Student: A lone proline sits among the glutamates and hydrophobic side chains of this site, on a YdhG-like domain-containing protein from Neolewinella.

The target sequence is: MEEIDSLYDNLPEEERIISTILRELIRETIPDCREKISWGAPFYYGRKSICFVWPASIPWGKLTSGVALGFTRGRELDHEGFLQFGDRKIIGRHIFISPEEIDVEQIVRLLQSASALDKK

The starting minibinder is: MENLEEYLDMIMENFPVTARIRRLIKLIIIIFRIYPELPKDSKLRKELKEVIKRLVKQFNKALSETGNKKLKEQAISDKKLEEWLEESDQ

Here is the predicted structure of the unmutated complex.
């Protein structure tokens, strides 16, 4: 908890705000998930890894700006083209550049689907 | 006079809100706390103002879909929201 709060305090303001919104959505939608820093970024676990939040300022995320919301089993989700995969087989993500880009209902549906997938 | 956060807290405390309404309230409050901390002429503050407006519209819509008549009456008018945002702008 303090570790993630410290991480967020050191982010550029735009990244901190987008990350804060995504964190709130994840915690409200999947209240039983465990939040843990993995590979330098926040990850959210049920039985296994469900999703992660990767601000551009944290190294190794392969993004130059904004904040990625990633799903570790993204290929198995009905994401309607929202997630991008690049070279990855199953990990998909979306990069938000501005808080205005966050469609709350779409994200909630995707989080609910990811949580249900994890419980199978 | 209450601000937006105090008003939304009152709703959460006094009405049986749905999960959707609860999520919207919590998100609006978090963003409203951040909004006045940003420089008044910043692009990010303008973006958050638009996010708050959009979330309040979604909140009002979620209220209109409830079966609770007293809760429906808690919809936030555009005029009242502008007043709360202007108070934060000073």
């Amino acid at each position: 908890m303090e570790e993630i709060d410290s991480l967020y305090d050191n982010l550029p303001e735009e990244e901190r705000i987008i990350s804060t919104i995504l964190r709130e959505l994840i915690r409200e939608t999947i209240p039983d998930c465990r939040e843990k820093i993995s590979w330098g970024a926040p990850f959210y676990y049920g039985r296994k890894s469900i999703c992660f939040v990767w601000p551009a300022s944290i190294p190794w995320g392969k993004l130059t700006s904004g904040v990625a919301l990633g799903f570790t089993r993204g290929r198995e989700l009905d994401h309607e083209g929202f997630l991008q995969f690049g070279d990855r087989k199953i990990i998909g993500r979306h990069i938000f550049i501005s808080p205005e880009e966050i469609d709350v209902e779409q994200i909630v549906r995707l989080l609910q689907s990811a949580s249900a997938l994890d419980k199978k | 006079m209450e601000n937006l956060e105090e008003y939304l807290d009152m709703i959460m405390e006094n009405f049986p809100v749905t999960a959707r309404i609860r999520r919207l309230i919590k998100l609006i409050i978090i963003i409203f706390r951040i909004y006045p901390e940003l420089p008044k002429d910043s692009k990010l503050r303008k973006e958050l103002k638009e996010v708050i407006k959009r979330l309040v519209k979604q909140f009002n819509k979620a209220l209109s879909e409830t079966g609770n008549k007293k809760l429906k009456e808690q919809a936030i008018s555009d005029k009242k929201l502008e007043e709360w945002l202007e108070e934060s702008d000073q």

How do we judge replacements in the binder?

Tutor: Every structure and outcome is computed, not measured, from a model's assessment of the interface. Each variant is built on and compared with the incumbent, the best design so far. That proline is the target's Pro99, and the binder approaches the site with its second and third helices.

Student: What about Ile34 to Glu? The isoleucine, in helix 2, rests against target Ile17.

Tutor: It is expected to help, and becomes the incumbent. Glu34 still touches Ile17 and adds a salt bridge to target Arg16, which probably outweighs having the target's like-charged Glu13 nearby.

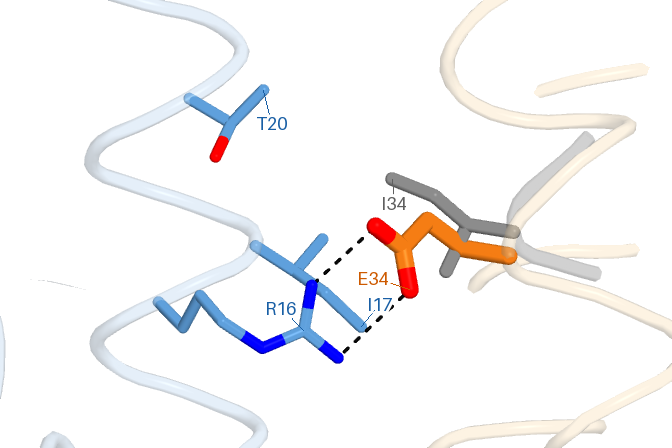
Ile34 to Glu beside target Arg16, Ile17 and Thr20, with the old side chain gray, the new one orange and target residues blue. These views use one predicted model apiece and draw its polar contacts as dashes; the discussion ignores those that don't recur across predictions.

Student: And Ile11 to Val, in helix 1, which has no steady contact with the target?

Tutor: No real change is expected, so Ile11 stays. Valine makes no lasting contact either.

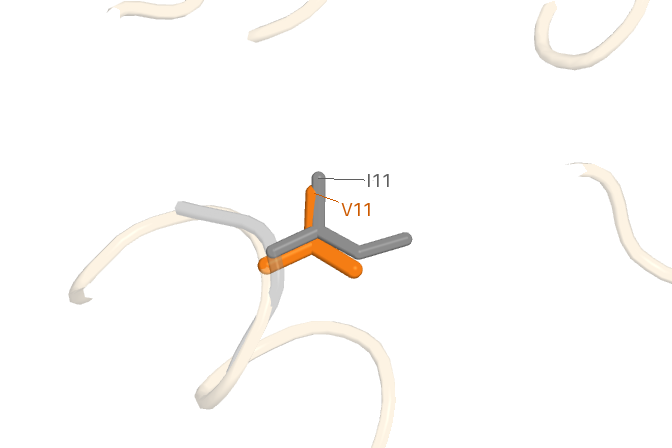
Ile11 to Val, with no target residue near enough to draw.

Student: Arg23, in helix 2, lies against target Glu28 and Val108. What does Arg23 to Ile do?

Tutor: The prediction is about level, and the incumbent stands. Isoleucine keeps only the Glu28 contact, suggesting that arginine's charge and reach add little here.

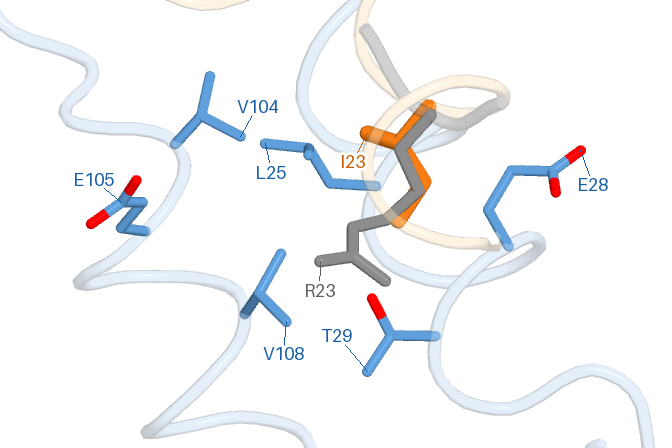
Arg23 to Ile near target Glu28, Val104 and Val108.

Student: Lys26, on the same helix, touches target Glu24 and forms a salt bridge with Glu28. What about Lys26 to Glu?

Tutor: Expect that to hurt badly. A carboxylate now faces both glutamates, likely turning attraction into repulsion. Farther off, binder Leu38 loses touch with target Ile17.

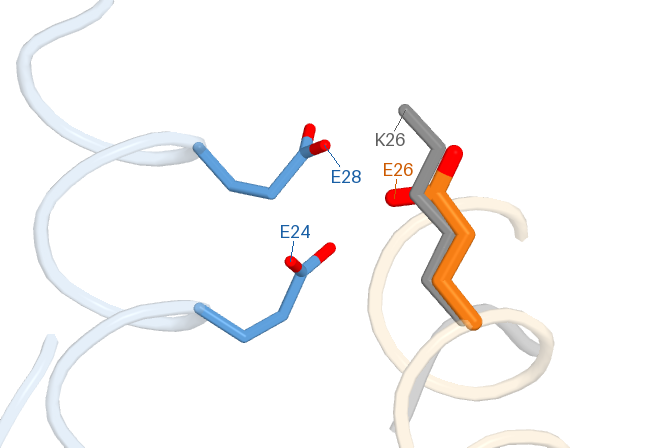
Lys26 to Glu opposite target Glu24 and Glu28.

Student: Glu50, in helix 3, only grazes target Glu100. How does Glu50 to Lys fare?

Tutor: It is expected to make little difference and isn't kept. Lysine does lean on Glu100 and form a salt bridge, but such pairs, if exposed to water, often gain little.

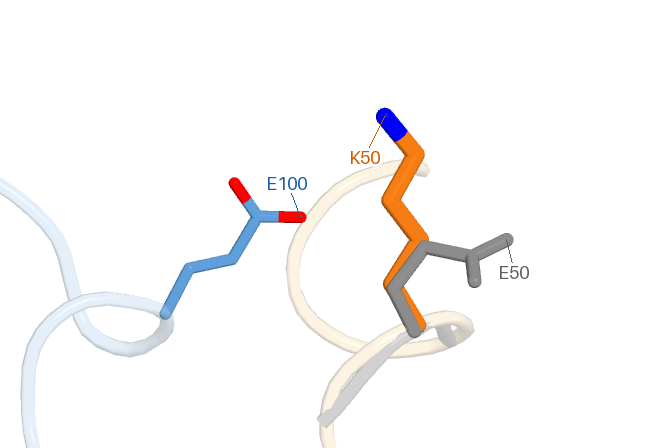
Glu50 to Lys beside target Glu100.

Student: Its neighbor Val51 sits against target Pro99 and Glu100. What about Val51 to Ala?

Tutor: This is expected to hurt a great deal. Alanine no longer reaches Pro99, and binder Leu38 and Glu47 also lose contacts. The smaller side chain probably leaves the proline's nonpolar ring poorly covered.

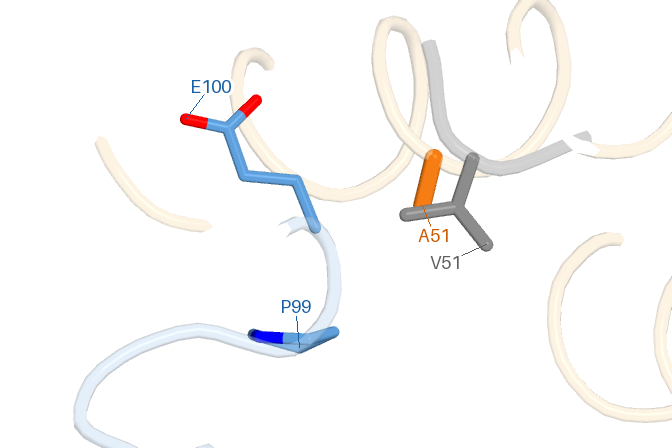
Val51 to Ala near target Pro99 and Glu100.

Student: Take Leu27 to Ala with Leu38 to Glu. Leu27, in helix 2, nestles among target Ile21, Glu24, Leu25 and Val104, while Leu38, in a loop, touches Ile17.

Tutor: The pair is expected to hurt severely, and the model cannot place the binder with confidence. Both replacements remove hydrophobic bulk from hydrophobic partners, so either could be responsible.

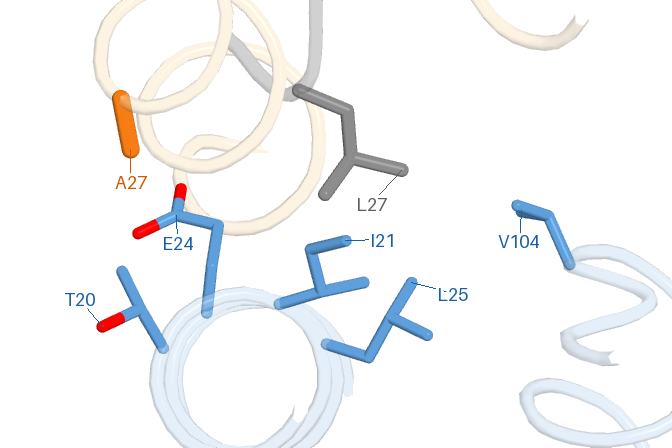
Leu27 to Ala, laid onto the earlier design's pose, near target Ile21, Leu25 and Val104.

Student: What about Leu27 to Gln, from that same cluster, with Arg22 to Lys? Arg22 has a salt bridge to target Glu28.

Tutor: Together they are expected to hurt greatly. Gln27 retains only target Leu25, and Lys22 hardly reaches Glu28. A polar amide likely suits the oily patch poorly, though the lost bridge may matter too.

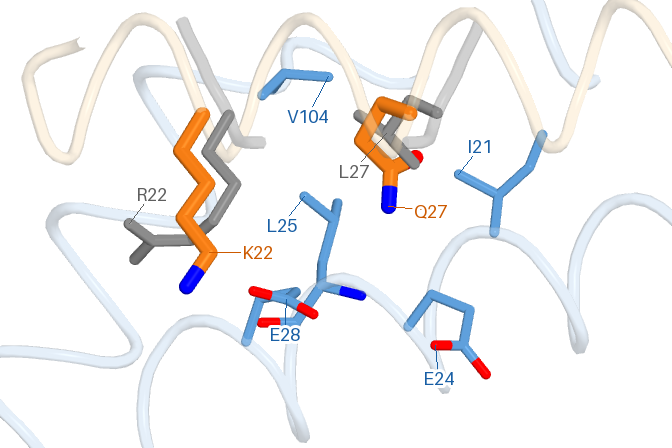
Leu27 to Gln and Arg22 to Lys, with target Ile21, Leu25, Glu28 and Val104.

Student: And Lys26 to Leu with Gln58 to Asn? Lys26 meets target Glu24 and Glu28, and Gln58, in helix 3, just brushes Val104.

Tutor: This variant is expected to hurt heavily, and has no reliable placement. Removing the positive charge beside those glutamates is a plausible cause, consistent with the charge reversal, but Asn58 isn't tested separately.

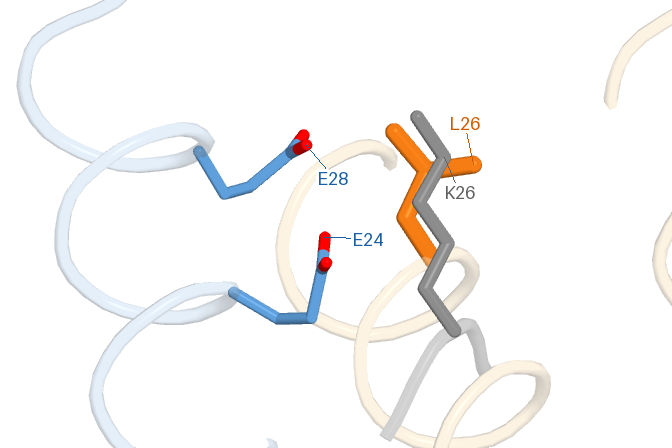
Lys26 to Leu near target Glu24 and Glu28.

Student: How about Ile30 to Leu with Glu47 to Ser? Ile30 touches target Glu24. Glu47, in helix 3, hydrogen-bonds to target Ser98 but sits close to Glu14 and Glu100.

Tutor: They are expected to help, and both enter the incumbent. Leu30 adds a contact with target Thr20, while Ser47 hydrogen-bonds to Glu100, including its backbone. Relief of repulsion and better packing are both plausible, and the credit can't be divided.

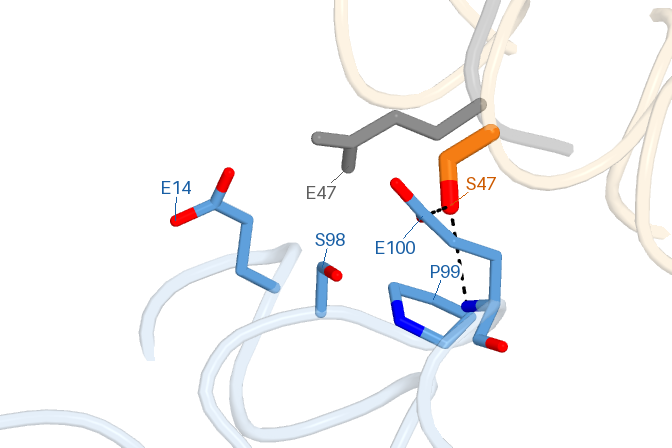
Glu47 to Ser among target Glu14, Ser98, Pro99 and Glu100.

Student: What of Leu48 to Trp with Gln58 to Leu? Leu48, in helix 3, contacts target Ile17 and Pro99, whereas Gln58 skims Val104 and Glu105.

Tutor: They are expected to hurt considerably, leaving the binder's position uncertain. Tryptophan may be too large for the space by Ile17 and Pro99. Still, both variants that replace Gln58 fare badly, so that position can't be excused.

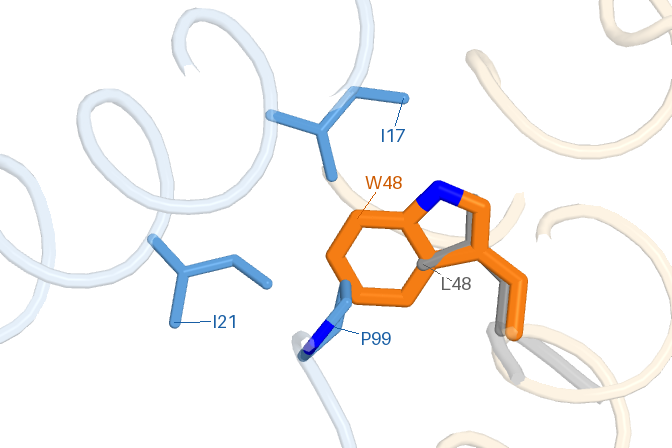
Leu48 to Trp, laid onto the earlier design's pose, near target Ile17, Ile21 and Pro99.

Student: Consider Arg23 to Tyr with Glu50 to Lys. Arg23 now touches target Leu25, Glu28 and Val108, and Glu50 has no steady partner.

Tutor: This combination is expected to help, and both carry forward. Tyr23 lies across target Glu28, Val104 and Val108 and hydrogen-bonds to Glu105. Lys50 forms a salt bridge with Glu100, while binder Ser47 keeps only its backbone bond to that residue. Lys50 alone was neutral, which hints at the tyrosine, but that was in an earlier incumbent.

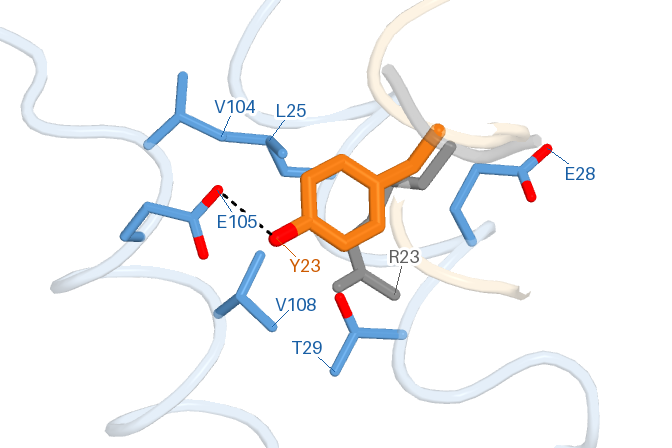
Arg23 to Tyr near target Glu28, Val104, Glu105 and Val108.

Student: And Leu44 to Ala with Ser47 to Asp? Leu44, in helix 3, touches target Glu13, Glu14, Ile17 and Pro99, and Ser47 bonds to the Glu100 backbone.

Tutor: They are expected to hurt sharply, and no trustworthy arrangement emerges. Alanine probably leaves a gap, while aspartate returns negative charge to an acidic neighborhood. Either could account for it.

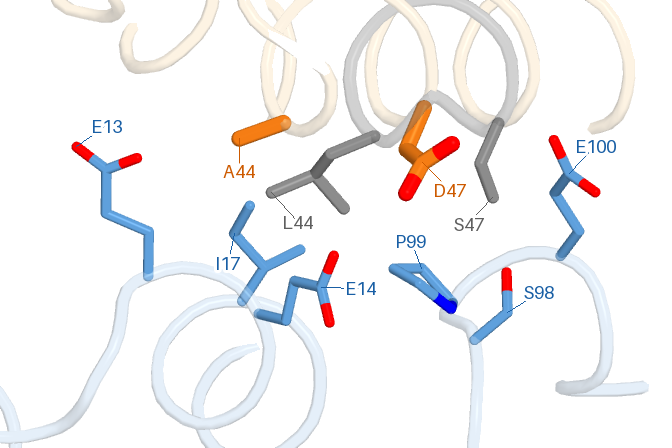
Leu44 to Ala and Ser47 to Asp, with target Glu14, Ile17, Pro99 and Glu100.

Student: What about Leu44 to Trp, from those same contacts, with Leu30 to Ile? Leu30 rests on target Thr20 and Glu24.

Tutor: That is expected to hurt, though less drastically. Ile30 keeps the same partners, but Trp44 trades target Ile17 for Ser98. Binder Leu38 shifts from Ile17 to Glu13, and Ser47 loses its backbone bond. The bulky ring may disturb packing around Ile17, although the isoleucine could contribute.

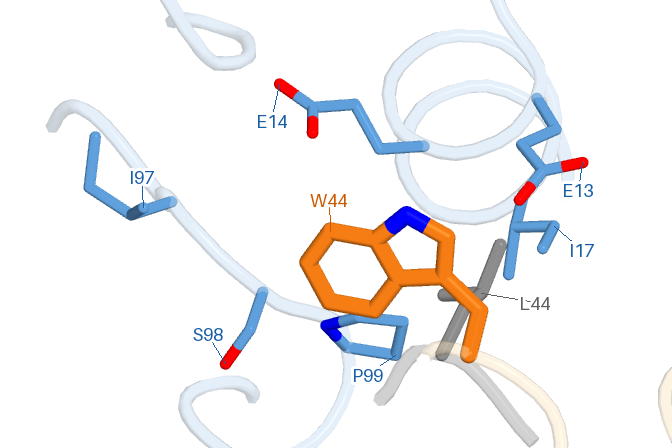
Leu44 to Trp near target Glu13, Glu14, Ile17, Ser98 and Pro99.

Student: How does Val51 to Phe fare with Arg54 to Lys? Val51 touches target Pro99 and Glu100, and Arg54, also in helix 3, hydrogen-bonds to the backbone of Glu100 and Ile102.

Tutor: The variant is expected to help and becomes the incumbent. Phe51 keeps valine's partners and extends to target Ile21, Ile102 and Val104. Lys54 holds only the Glu100 bond, and binder Leu30 loses target Glu24. Fuller hydrophobic packing is the likely reason, fitting the poor result with Ala51, though phenylalanine isn't tested alone.

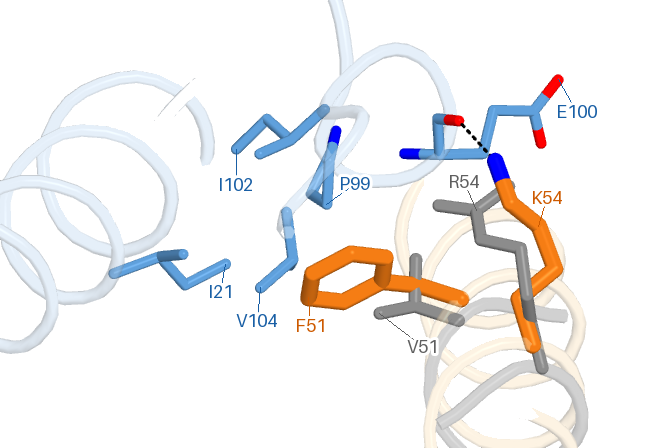
Val51 to Phe and Arg54 to Lys, with target Ile21, Pro99, Glu100, Ile102 and Val104.

Student: What about Met1 to Phe with Leu27 to Ala? Met1 has no steady target contact, and Leu27 still meets target Ile21, Glu24, Leu25 and Val104.

Tutor: This is expected to hurt substantially. Neither new residue holds any contact, and binder Tyr23 slips off target Glu28. Since position 1 stays off the interface, the missing leucine is the likelier cause. Every variant lacking it does badly, albeit always with a second replacement.

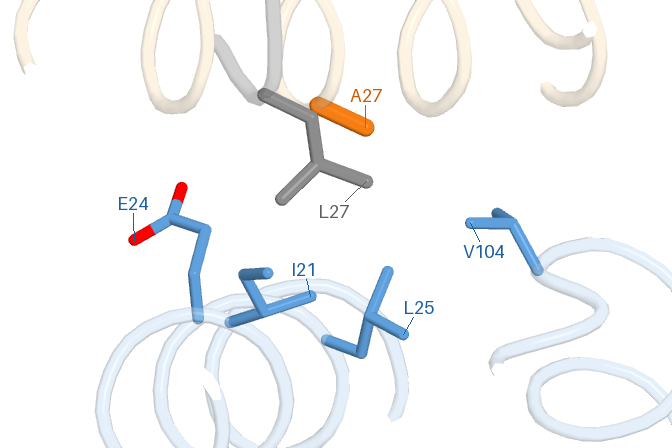
Leu27 to Ala near target Ile21, Glu24, Leu25 and Val104.

Student: And Thr18 to Asn with Tyr23 to Ile? Thr18 is in a loop with no steady partner, while Tyr23 meets target Glu28, Val104, Glu105 and Val108.

Tutor: The expected effect is about neutral, so the incumbent remains. Asn18 makes no steady contact, and Ile23 touches target Leu25 and Glu28 without the hydrogen bond. Tyrosine therefore looks dispensable, and the contacts don't fully explain the earlier gain.

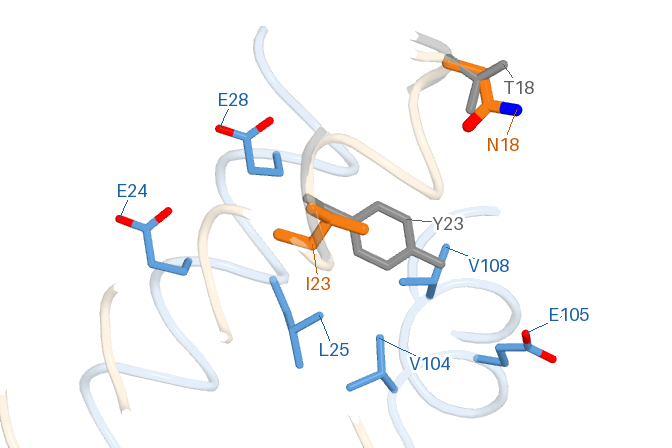
Tyr23 to Ile and Thr18 to Asn, with target Leu25, Glu28, Val104, Glu105 and Val108.

Student: Which design comes out best overall?

Tutor: The one carrying Tyr23, Leu30, Glu34, Ser47, Lys50, Phe51 and Lys54. It is predicted to be far better than the start, with a confidently modelled interface.

Its sequence is: MENLEEYLDMIMENFPVTARIRYLIKLIILIFREYPELPKDSKLRKSLKKFIKKLVKQFNKALSETGNKKLKEQAISDKKLEEWLEESDQ

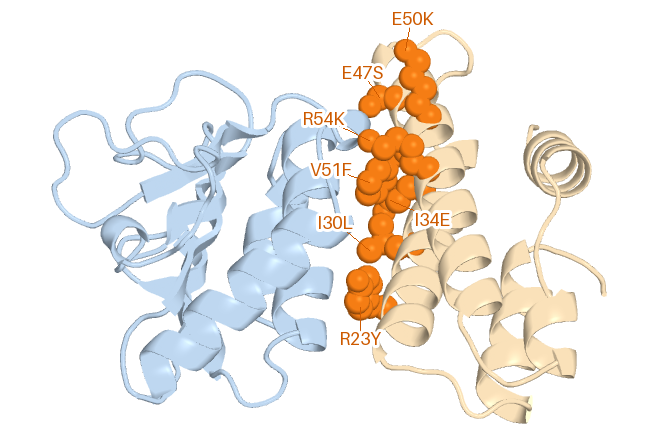
The final complex, with the target pale blue, the binder pale orange and side chains that differ from the start as orange spheres.

Student: So what does this target want from a binder?

Tutor: The predictions favor a well-fitted hydrophobic center. Binder Leu27 covers target Ile21, Leu25 and Val104, Phe51 spans Pro99 to Val104, and Leu44 and Leu48 sit against Ile17 and Pro99. Around it, they favor matched charges: binder Lys26 by target Glu24 and Glu28, binder Glu34 by target Arg16, and a small neutral hydrogen-bonding residue at 47 beside target Glu100. Position 23 tolerates several side chains.

They disfavor acid at binder position 26 and alanine at 51. With less certainty, because those replacements come in pairs, they also disfavor a small or polar residue at 27, alanine at 44, acid at 47, and tryptophan at 44 or 48.